Side-chain swaps in a nanobody against a DUF1542 domain-containing protein

The target was a DUF1542 domain-containing protein from Bacillales, possibly a single domain of it. Its site comprised a helix and loop running from Lys27 to Leu41, and a stretch from Phe84 to Thr92 that included a short strand.

Target sequence: TQGKAAIDAIQVDATVKPKANQAIEVKAEDTKESIDQSDQLTAEEKTEALAMIKQITDQAKQGITDATTTAEVEKAKAQGLDAFDNIQIDLTEKQKAIEELETALD

Starting nanobody: EVQLVESGGGLVQAGGSLRLSCAASGSGFSTSNVGWYRQAPGKQRVVVASILSGGIILYSNSVKGRFTISRDNAKNTVYLQMNSLKPEDTAVYYCWLRSRNGRDYWGQGTQVTVSS

Modelled complex:
Amino acid sequence: TQGKAAIDAIQVDATVKPKANQAIEVKAEDTKESIDQSDQLTAEEKTEALAMIKQITDQAKQGITDATTTAEVEKAKAQGLDAFDNIQIDLTEKQKAIEELETALD
Amino acid sequence: EVQLVESGGGLVQAGGSLRLSCAASGSGFSTSNVGWYRQAPGKQRVVVASILSGGIILYSNSVKGRFTISRDNAKNTVYLQMNSLKPEDTAVYYCWLRSRNGRDYWGQGTQVTVSS
């Protein structure tokens, strides 16, 4: 009885994974929206950012799917949310080209 | 309506450091894209670094690894930590904010001069 109760206690509540997946999706959409509102990125740089967002989303959802405890779900969720905040994009090509054109027009 | 006030500029020797601050007035800072542009004499104003409202950080390649942008939404403030400064970094640095409505706001600018 004690062993069965302990085993049952480690099972993930049916609502935990859907809520964690929703949090990941909301963050992904917020991140995509900020890219759409930016005109500092080239089309190529936007494509790179969107690919990174997709990769982070897929990895976080897989981690949530694979989790077998509530703690593991929360860890996978937290790691995924943090990964969105660590996306960095170099602007070198766009900025250099704009600066060179403007200098030539002077 | 948003007003931006920069501080922290000045004269520094090559290899030195400065930290710029920009305080924003008004509402909506946390949902805005914010950042720093600079304008060297005879050149156009160009982006140095920005933080999009979704958290993505953008750096010009010329400053990556040397400059760090950060924001404090509780204080409505964006910062630019400038390390390993070079004479080429000499410029007027402008705080920039783009509201969710797409309107741009600019600070008055703060001079950064890096002597060799």

Residues were numbered sequentially along each chain, without an antibody numbering scheme. All structures, and every judgment of whether binding rose, fell or held, were computed rather than measured.

At the start, the binder's CDR2 paired its backbone with the target's strand and covered nearby hydrophobic residues. In CDR3, Arg98 and Arg100 formed salt bridges with target Asp39 and Glu33. Each round applied its swaps to the parent, the best design up to that point.

Per the model, p.Leu52Ile in CDR2 probably impaired recognition of the target. The binder's leucine had rested against target Ser34 and Ser38, whereas the variant could not be placed reliably. Isoleucine branches closer to the backbone, so shape may have mattered more than hydrophobicity. The parent stayed.

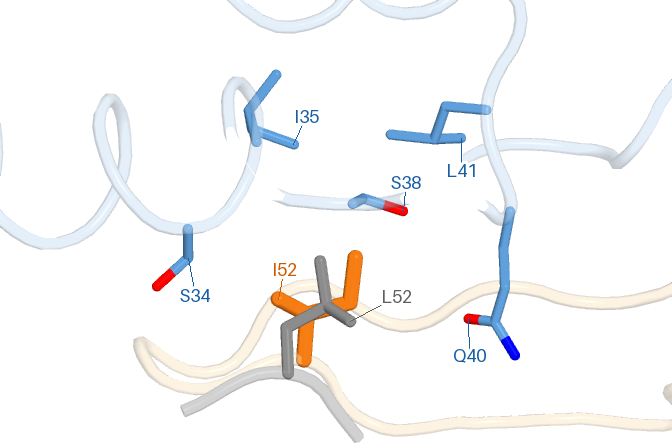
The p.Leu52Ile swap near target Ser34, Ile35 and Ser38, with the old side chain gray, the new one orange and target residues blue. Here and below, any dashes link polar atoms that lie close in one sampled model; the text follows the consensus of the predictions, so the two can differ.

With p.Tyr59Ala in CDR2, predicted binding stayed level. Alanine kept the tyrosine's backbone hydrogen bonds to target Ile89 and Leu91, suggesting that the ring was dispensable, although binder Leu52 lost touch with target Ser38. The swap was not adopted.

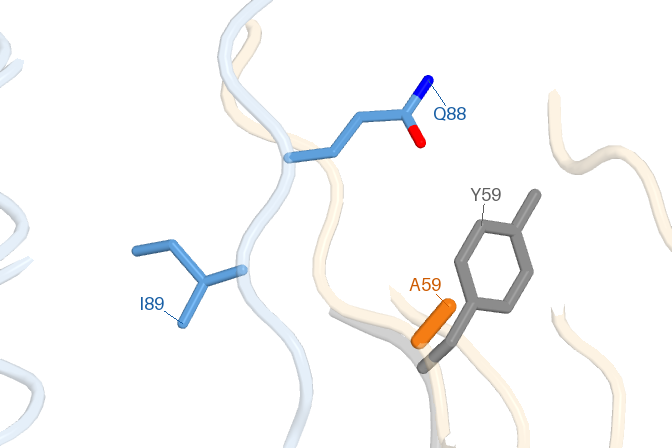
The p.Tyr59Ala swap beside target Gln88 and Ile89.

For p.Gly54Gln in CDR2, the computed binding verdict was a worsening. The glycine had only grazed the target around Lys27, Asp30 and Thr31, and the variant had no dependable binding geometry. Those faint contacts did not explain the loss, and the parent was kept.

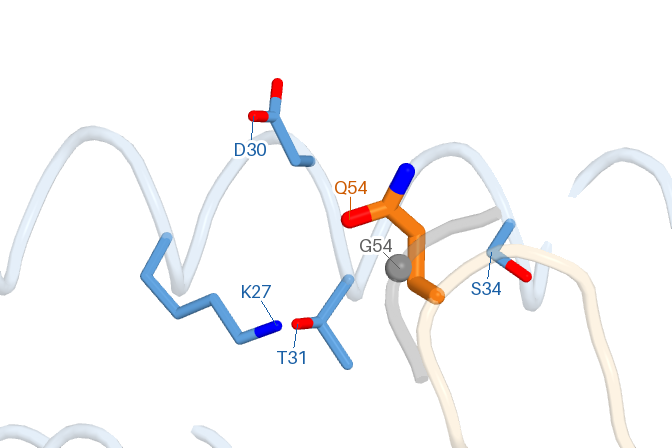
The p.Gly54Gln swap near target Lys27, Asp30, Thr31 and Ser34.

The model indicated that p.Ser50Thr with p.Ile56Glu, both in CDR2, probably weakened recognition. Binder Ser50 had hydrogen-bonded to target Gln40, and Ile56 had lain against target Thr31, Ile35 and Ile87. The variant's placement was uncertain. Burying a carboxylate in that nonpolar patch could be costly, but the swaps were not separated, and both were dropped.

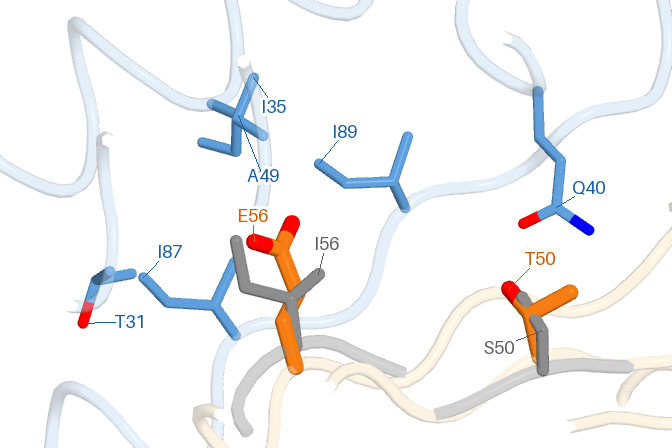
The p.Ser50Thr and p.Ile56Glu variant laid onto the earlier design's pose, near target Thr31, Ile35, Gln40 and Ile87.

With p.Ile57Pro in CDR2 and p.Arg98Asp in CDR3, expected binding fell, and no trustworthy complex emerged. Binder Ile57 had paired its backbone with target Ile87 and Ile89, and proline lacks the amide hydrogen used in such pairing. Aspartate also reversed the charge facing target Asp39. Either could have been responsible, and neither was kept.

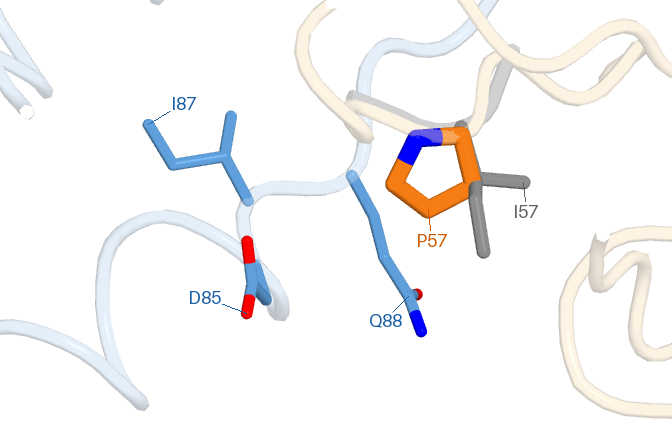
The p.Ile57Pro swap beside target Asp85, Ile87 and Gln88.

The predicted verdict on p.Gly55Ala in CDR2 with p.Arg98Asn was poorer binding. The binder's glycine had merely brushed target Asp85, while the arginine had bridged to Asp39. The variant could not be docked with confidence. Lost charge or a less accommodating turn might explain this, and the parent remained.

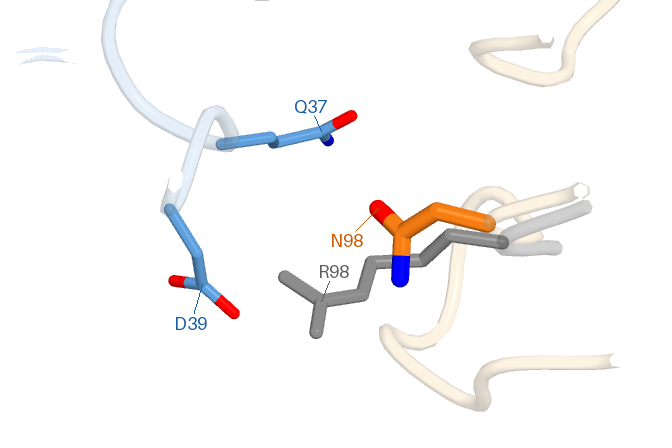
The p.Arg98Asn swap near target Gln37 and Asp39.

According to the model, p.Leu58Phe in CDR2 probably hindered recognition. The binder's leucine had nestled among target Gln40, Leu41, Ile89 and Leu91, and the variant found no convincing orientation. This pocket seemed selective for shape, with little room for a rigid ring. Leucine was retained.

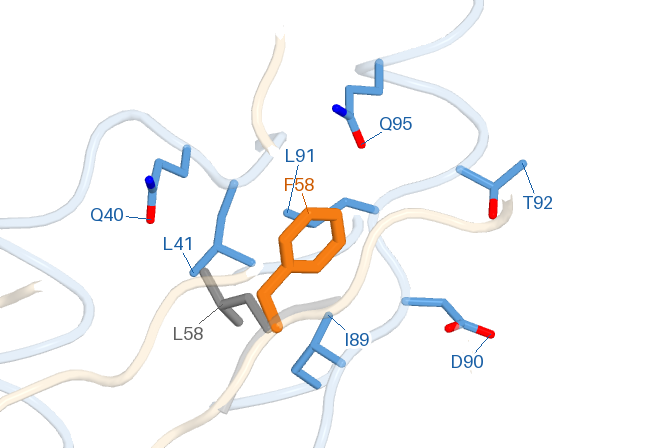
The p.Leu58Phe variant laid onto the earlier design's pose, near target Gln40, Leu41, Ile89 and Leu91.

With p.Ile57Arg in place, predicted binding rose sharply. Arginine preserved the isoleucine's backbone pairing with target Ile87 and Ile89 and added a hydrogen bond to the backbone of target Asp85. Its long, hydrogen-donating side chain plausibly secured the edge of the paired strands. This variant became the parent.

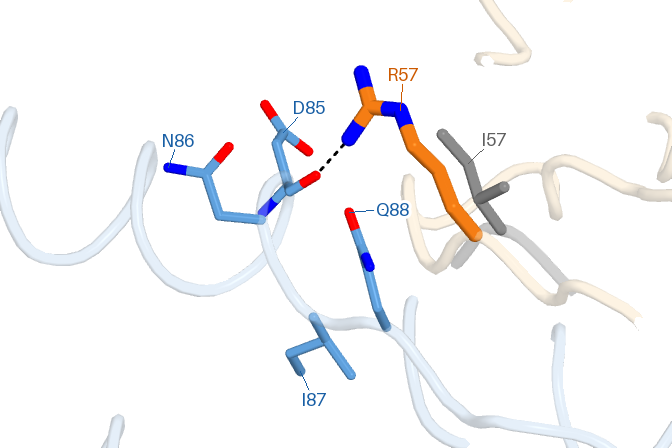
The p.Ile57Arg swap beside target Asp85, Asn86, Ile87 and Gln88.

For p.Ser53Pro with p.Leu58Tyr, both in CDR2, the computed verdict was much worse binding. Binder Ser53 had only skimmed target Ser34, whereas Leu58 had filled the pocket by target Leu41 and Ile89. No reliable arrangement was found. Another ring at 58 may have fitted badly, though proline could also have distorted the loop. Both were discarded.

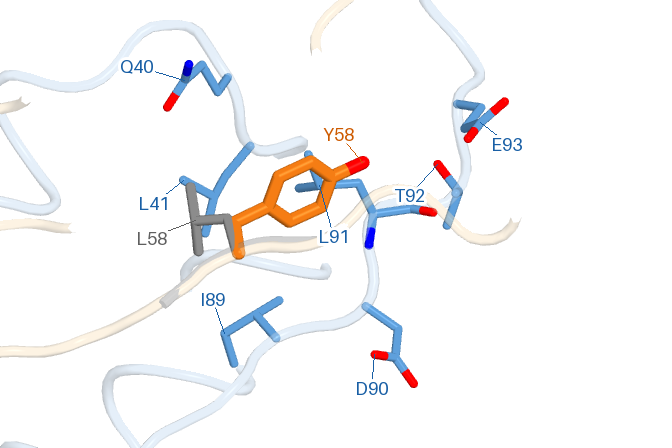
The p.Leu58Tyr swap laid onto the earlier design's pose, near target Gln40, Leu41, Ile89 and Leu91.

Per the model, p.Leu52Pro with p.Arg98Gln probably impaired recognition severely. In this parent, binder Leu52 had lain against target Ser34 and Ile35, and Arg98 had bound both target Asp39 and the Gln37 backbone. The variant's position was unresolved. Backbone strain, lost packing and lost charge were all possible causes, so the blame could not be assigned. The parent stood.

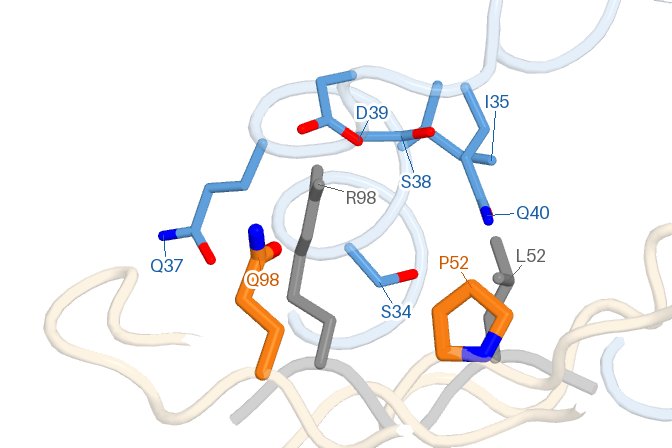
The p.Leu52Pro and p.Arg98Gln swaps near target Ser34, Ile35, Gln37 and Asp39.

With p.Gly55Asn and p.Leu58Ile, modelled binding fell. Asparagine gained a hydrogen bond to target Asp85, which glycine had hardly reached. Isoleucine kept the leucine's contacts with target Leu41 and Leu91 but lost Gln40 and Ile89. Binder Ile56 picked up target Ile89, while Val47 left target Leu91 and Gly54 lost its backbone bond to target Lys27. A poorer pocket fit may have outweighed the gains, and the pair was rejected.

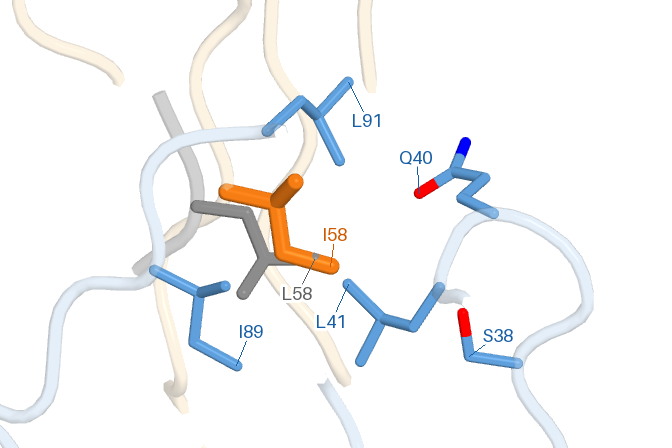
The p.Leu58Ile swap among target Gln40, Leu41, Ile89 and Leu91.

The predicted binding verdict worsened for p.Ser50Asp with p.Arg98Lys. Aspartate lost the serine's hydrogen bond to target Gln40, and lysine kept the Asp39 salt bridge but not the arginine's bond to the Gln37 backbone. Binder Val47 replaced Trp96 against target Gln40, and binder Asp104 came close to the like-charged target Asp39. Preserving the positive charge was apparently insufficient in this pair, which was not kept.

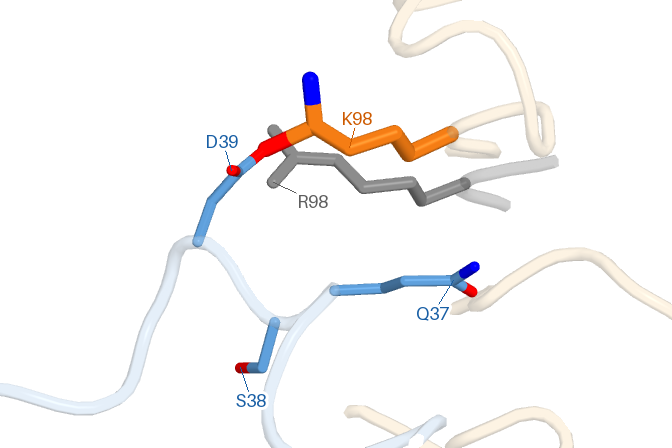
The p.Arg98Lys swap near target Gln37, Ser38 and Asp39.

The model suggested that p.Trp96Phe in CDR3 probably enhanced recognition. Tryptophan had pressed against target Gln40, whereas the smaller phenylalanine scarcely reached it. The contacts did not explain the gain, though relief of crowding was conceivable. The swap was carried forward.

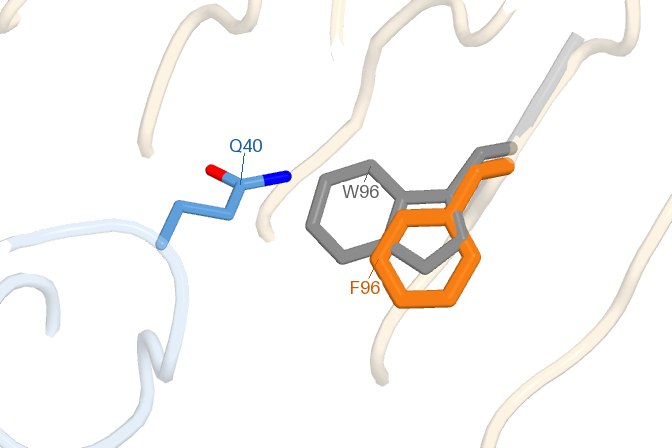
The p.Trp96Phe swap beside target Gln40.

With p.Tyr59Ala in this newer parent, computed binding again held level. The binder lost the tyrosine's contact with target Gln88 but kept its backbone bonds to Ile89 and Leu91, which seemed to be the position's main contribution. The parent was unchanged.

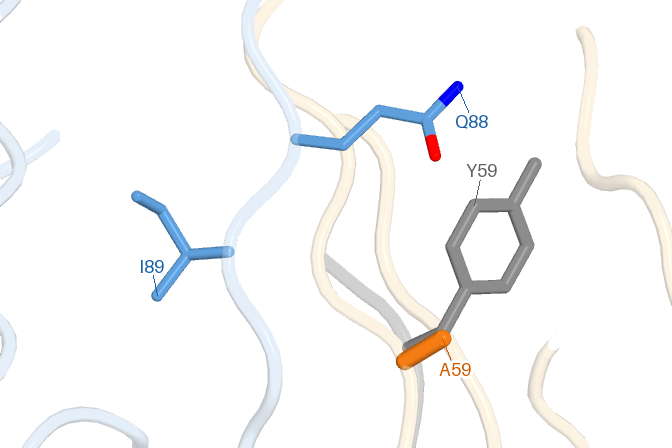
The p.Tyr59Ala swap next to target Gln88 and Ile89.

For p.Arg100Phe in CDR3, the expected verdict was weaker binding. Phenylalanine retained the backbone hydrogen bond to target Gln37 but could not form the arginine's salt bridge with Glu33. This acidic helix face appeared to prefer a positive partner, and arginine stayed.

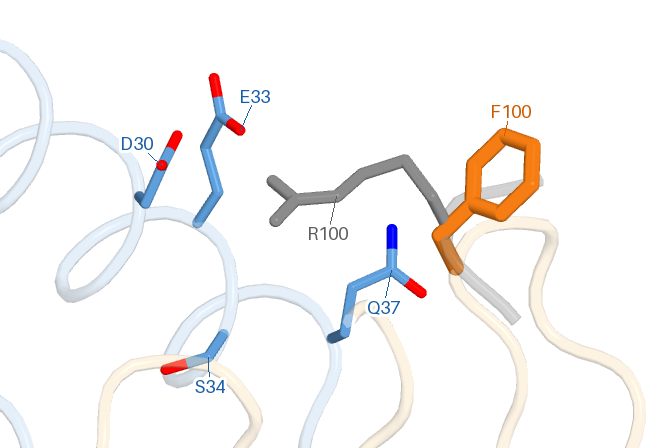
The p.Arg100Phe swap near target Asp30, Glu33, Ser34 and Gln37.

Per the model, p.Gly54Gln with p.Ile56Val probably strengthened recognition. Glutamine kept the glycine's backbone bond to target Lys27, added a side-chain hydrogen bond to it, and settled against Asp30 and Thr31. Valine gave up the isoleucine's contacts with target Thr31 and Ile35, kept Ile87 and reached Ile89. Glutamine alone had fared worse earlier, so the smaller valine may have made room, although the parent had also changed at 57 and 96. Both swaps were adopted.

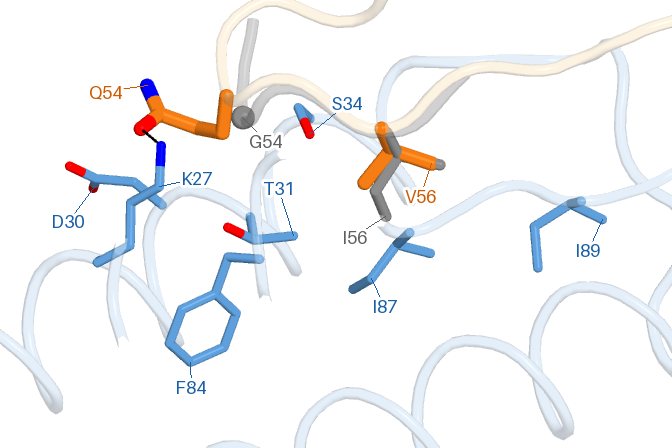
The p.Gly54Gln and p.Ile56Val swaps near target Lys27, Asp30, Thr31, Ile87 and Ile89.

With p.Tyr59Ile in CDR2 and p.Ser99Arg in CDR3, predicted binding rose. Isoleucine kept the tyrosine's backbone pairing and its contact with target Gln88, which binder Arg57 now touched too. Arginine, like the serine, only grazed target Gln37. Isoleucine's preference for strands, or extra positive charge near an acidic surface, might have helped, but neither was isolated. Both entered the parent.

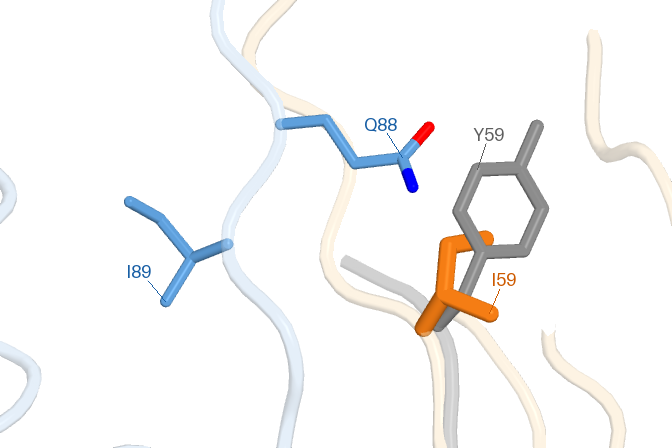
The p.Tyr59Ile swap beside target Gln88 and Ile89.

The computed verdict on p.Leu52Lys with p.Val56Gln was far weaker binding. The binder's leucine had covered target Ser34 and Ile35, and its valine had covered Ile87. The variant could not be positioned reliably. Charged and polar groups plausibly suited this hydrophobic surface poorly, though their separate effects were unknown. Neither was retained.

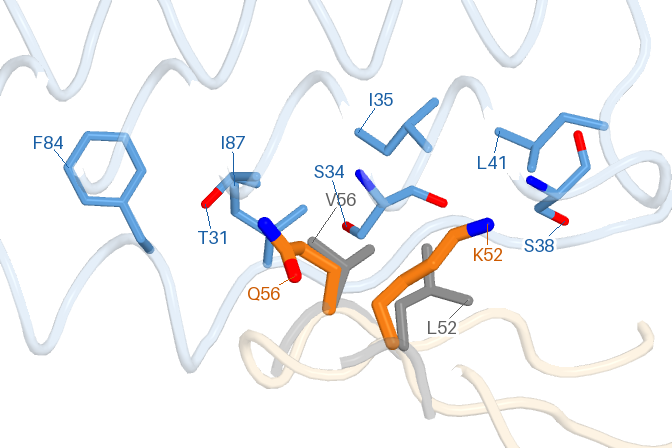
The p.Leu52Lys and p.Val56Gln variant laid onto the earlier design's pose, near target Ser34, Ile35 and Ile87.

According to the model, p.Ser53Pro with p.Arg99Lys probably damaged recognition badly. Proline skimmed target Ser34 as serine had, and lysine lost the arginine's faint contact with Gln37. Binder Gln44 gained a contact with target Glu100, but hydrogen bonds vanished from binder Asn33 to the target Ser34 backbone, Gln54 to Lys27, and Arg98 to the Gln37 backbone. Such scattered losses suggested a shifted fit, perhaps from proline, which was never tested alone. The parent stayed.

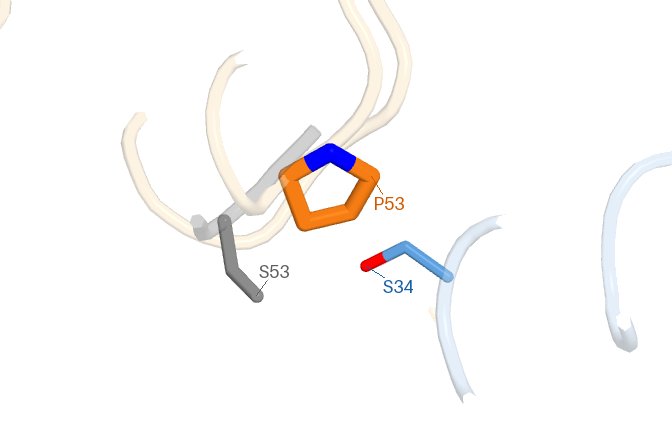
The p.Ser53Pro swap beside target Ser34.

The best design overall carried p.Gly54Gln, p.Ile56Val, p.Ile57Arg, p.Tyr59Ile, p.Trp96Phe and p.Ser99Arg. It was predicted to bind far better than the start, with a confidently modelled interface.

Final nanobody: EVQLVESGGGLVQAGGSLRLSCAASGSGFSTSNVGWYRQAPGKQRVVVASILSQGVRLISNSVKGRFTISRDNAKNTVYLQMNSLKPEDTAVYYCFLRRRNGRDYWGQGTQVTVSS

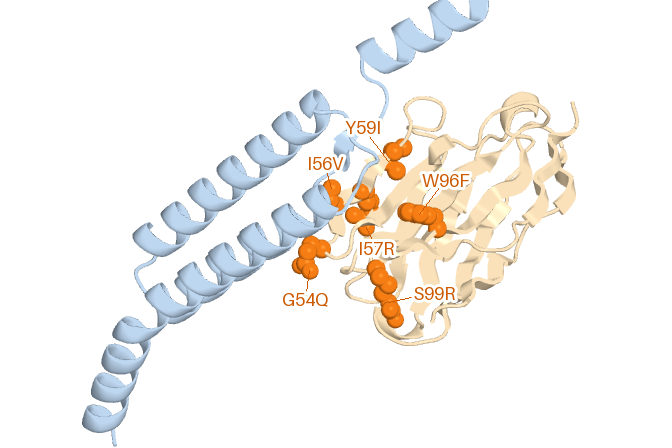
The whole final complex, with the target pale blue, the binder pale orange and side chains that differ from the start as orange spheres.

The predictions favored a binder whose residues 57 and 59 paired their backbones with target Ile87, Ile89 and Leu91. Arginine at 57, reaching the target Asp85 backbone, gave the largest gain, while 59 accepted varied side chains. The hydrophobic core favored leucine at binder 52 and 58 and a compact nonpolar residue at 56, with glutamine at 54 helpful only in the later, valine-containing setting. Around it, the preferred design kept binder Tyr37 and Ser50 bonded to target Gln40, and Lys64, Arg98 and Arg100 opposite target Asp90, Asp39 and Glu33. Phenylalanine was preferred to tryptophan at 96.

The predictions argued against reshaping the leucines at 52 and 58 or removing the charge at 100. They also disfavored prolines in CDR2, polar residues at 52 or 56, and replacements for Ser50, Gly55 or Arg98, although those warnings rested on paired swaps.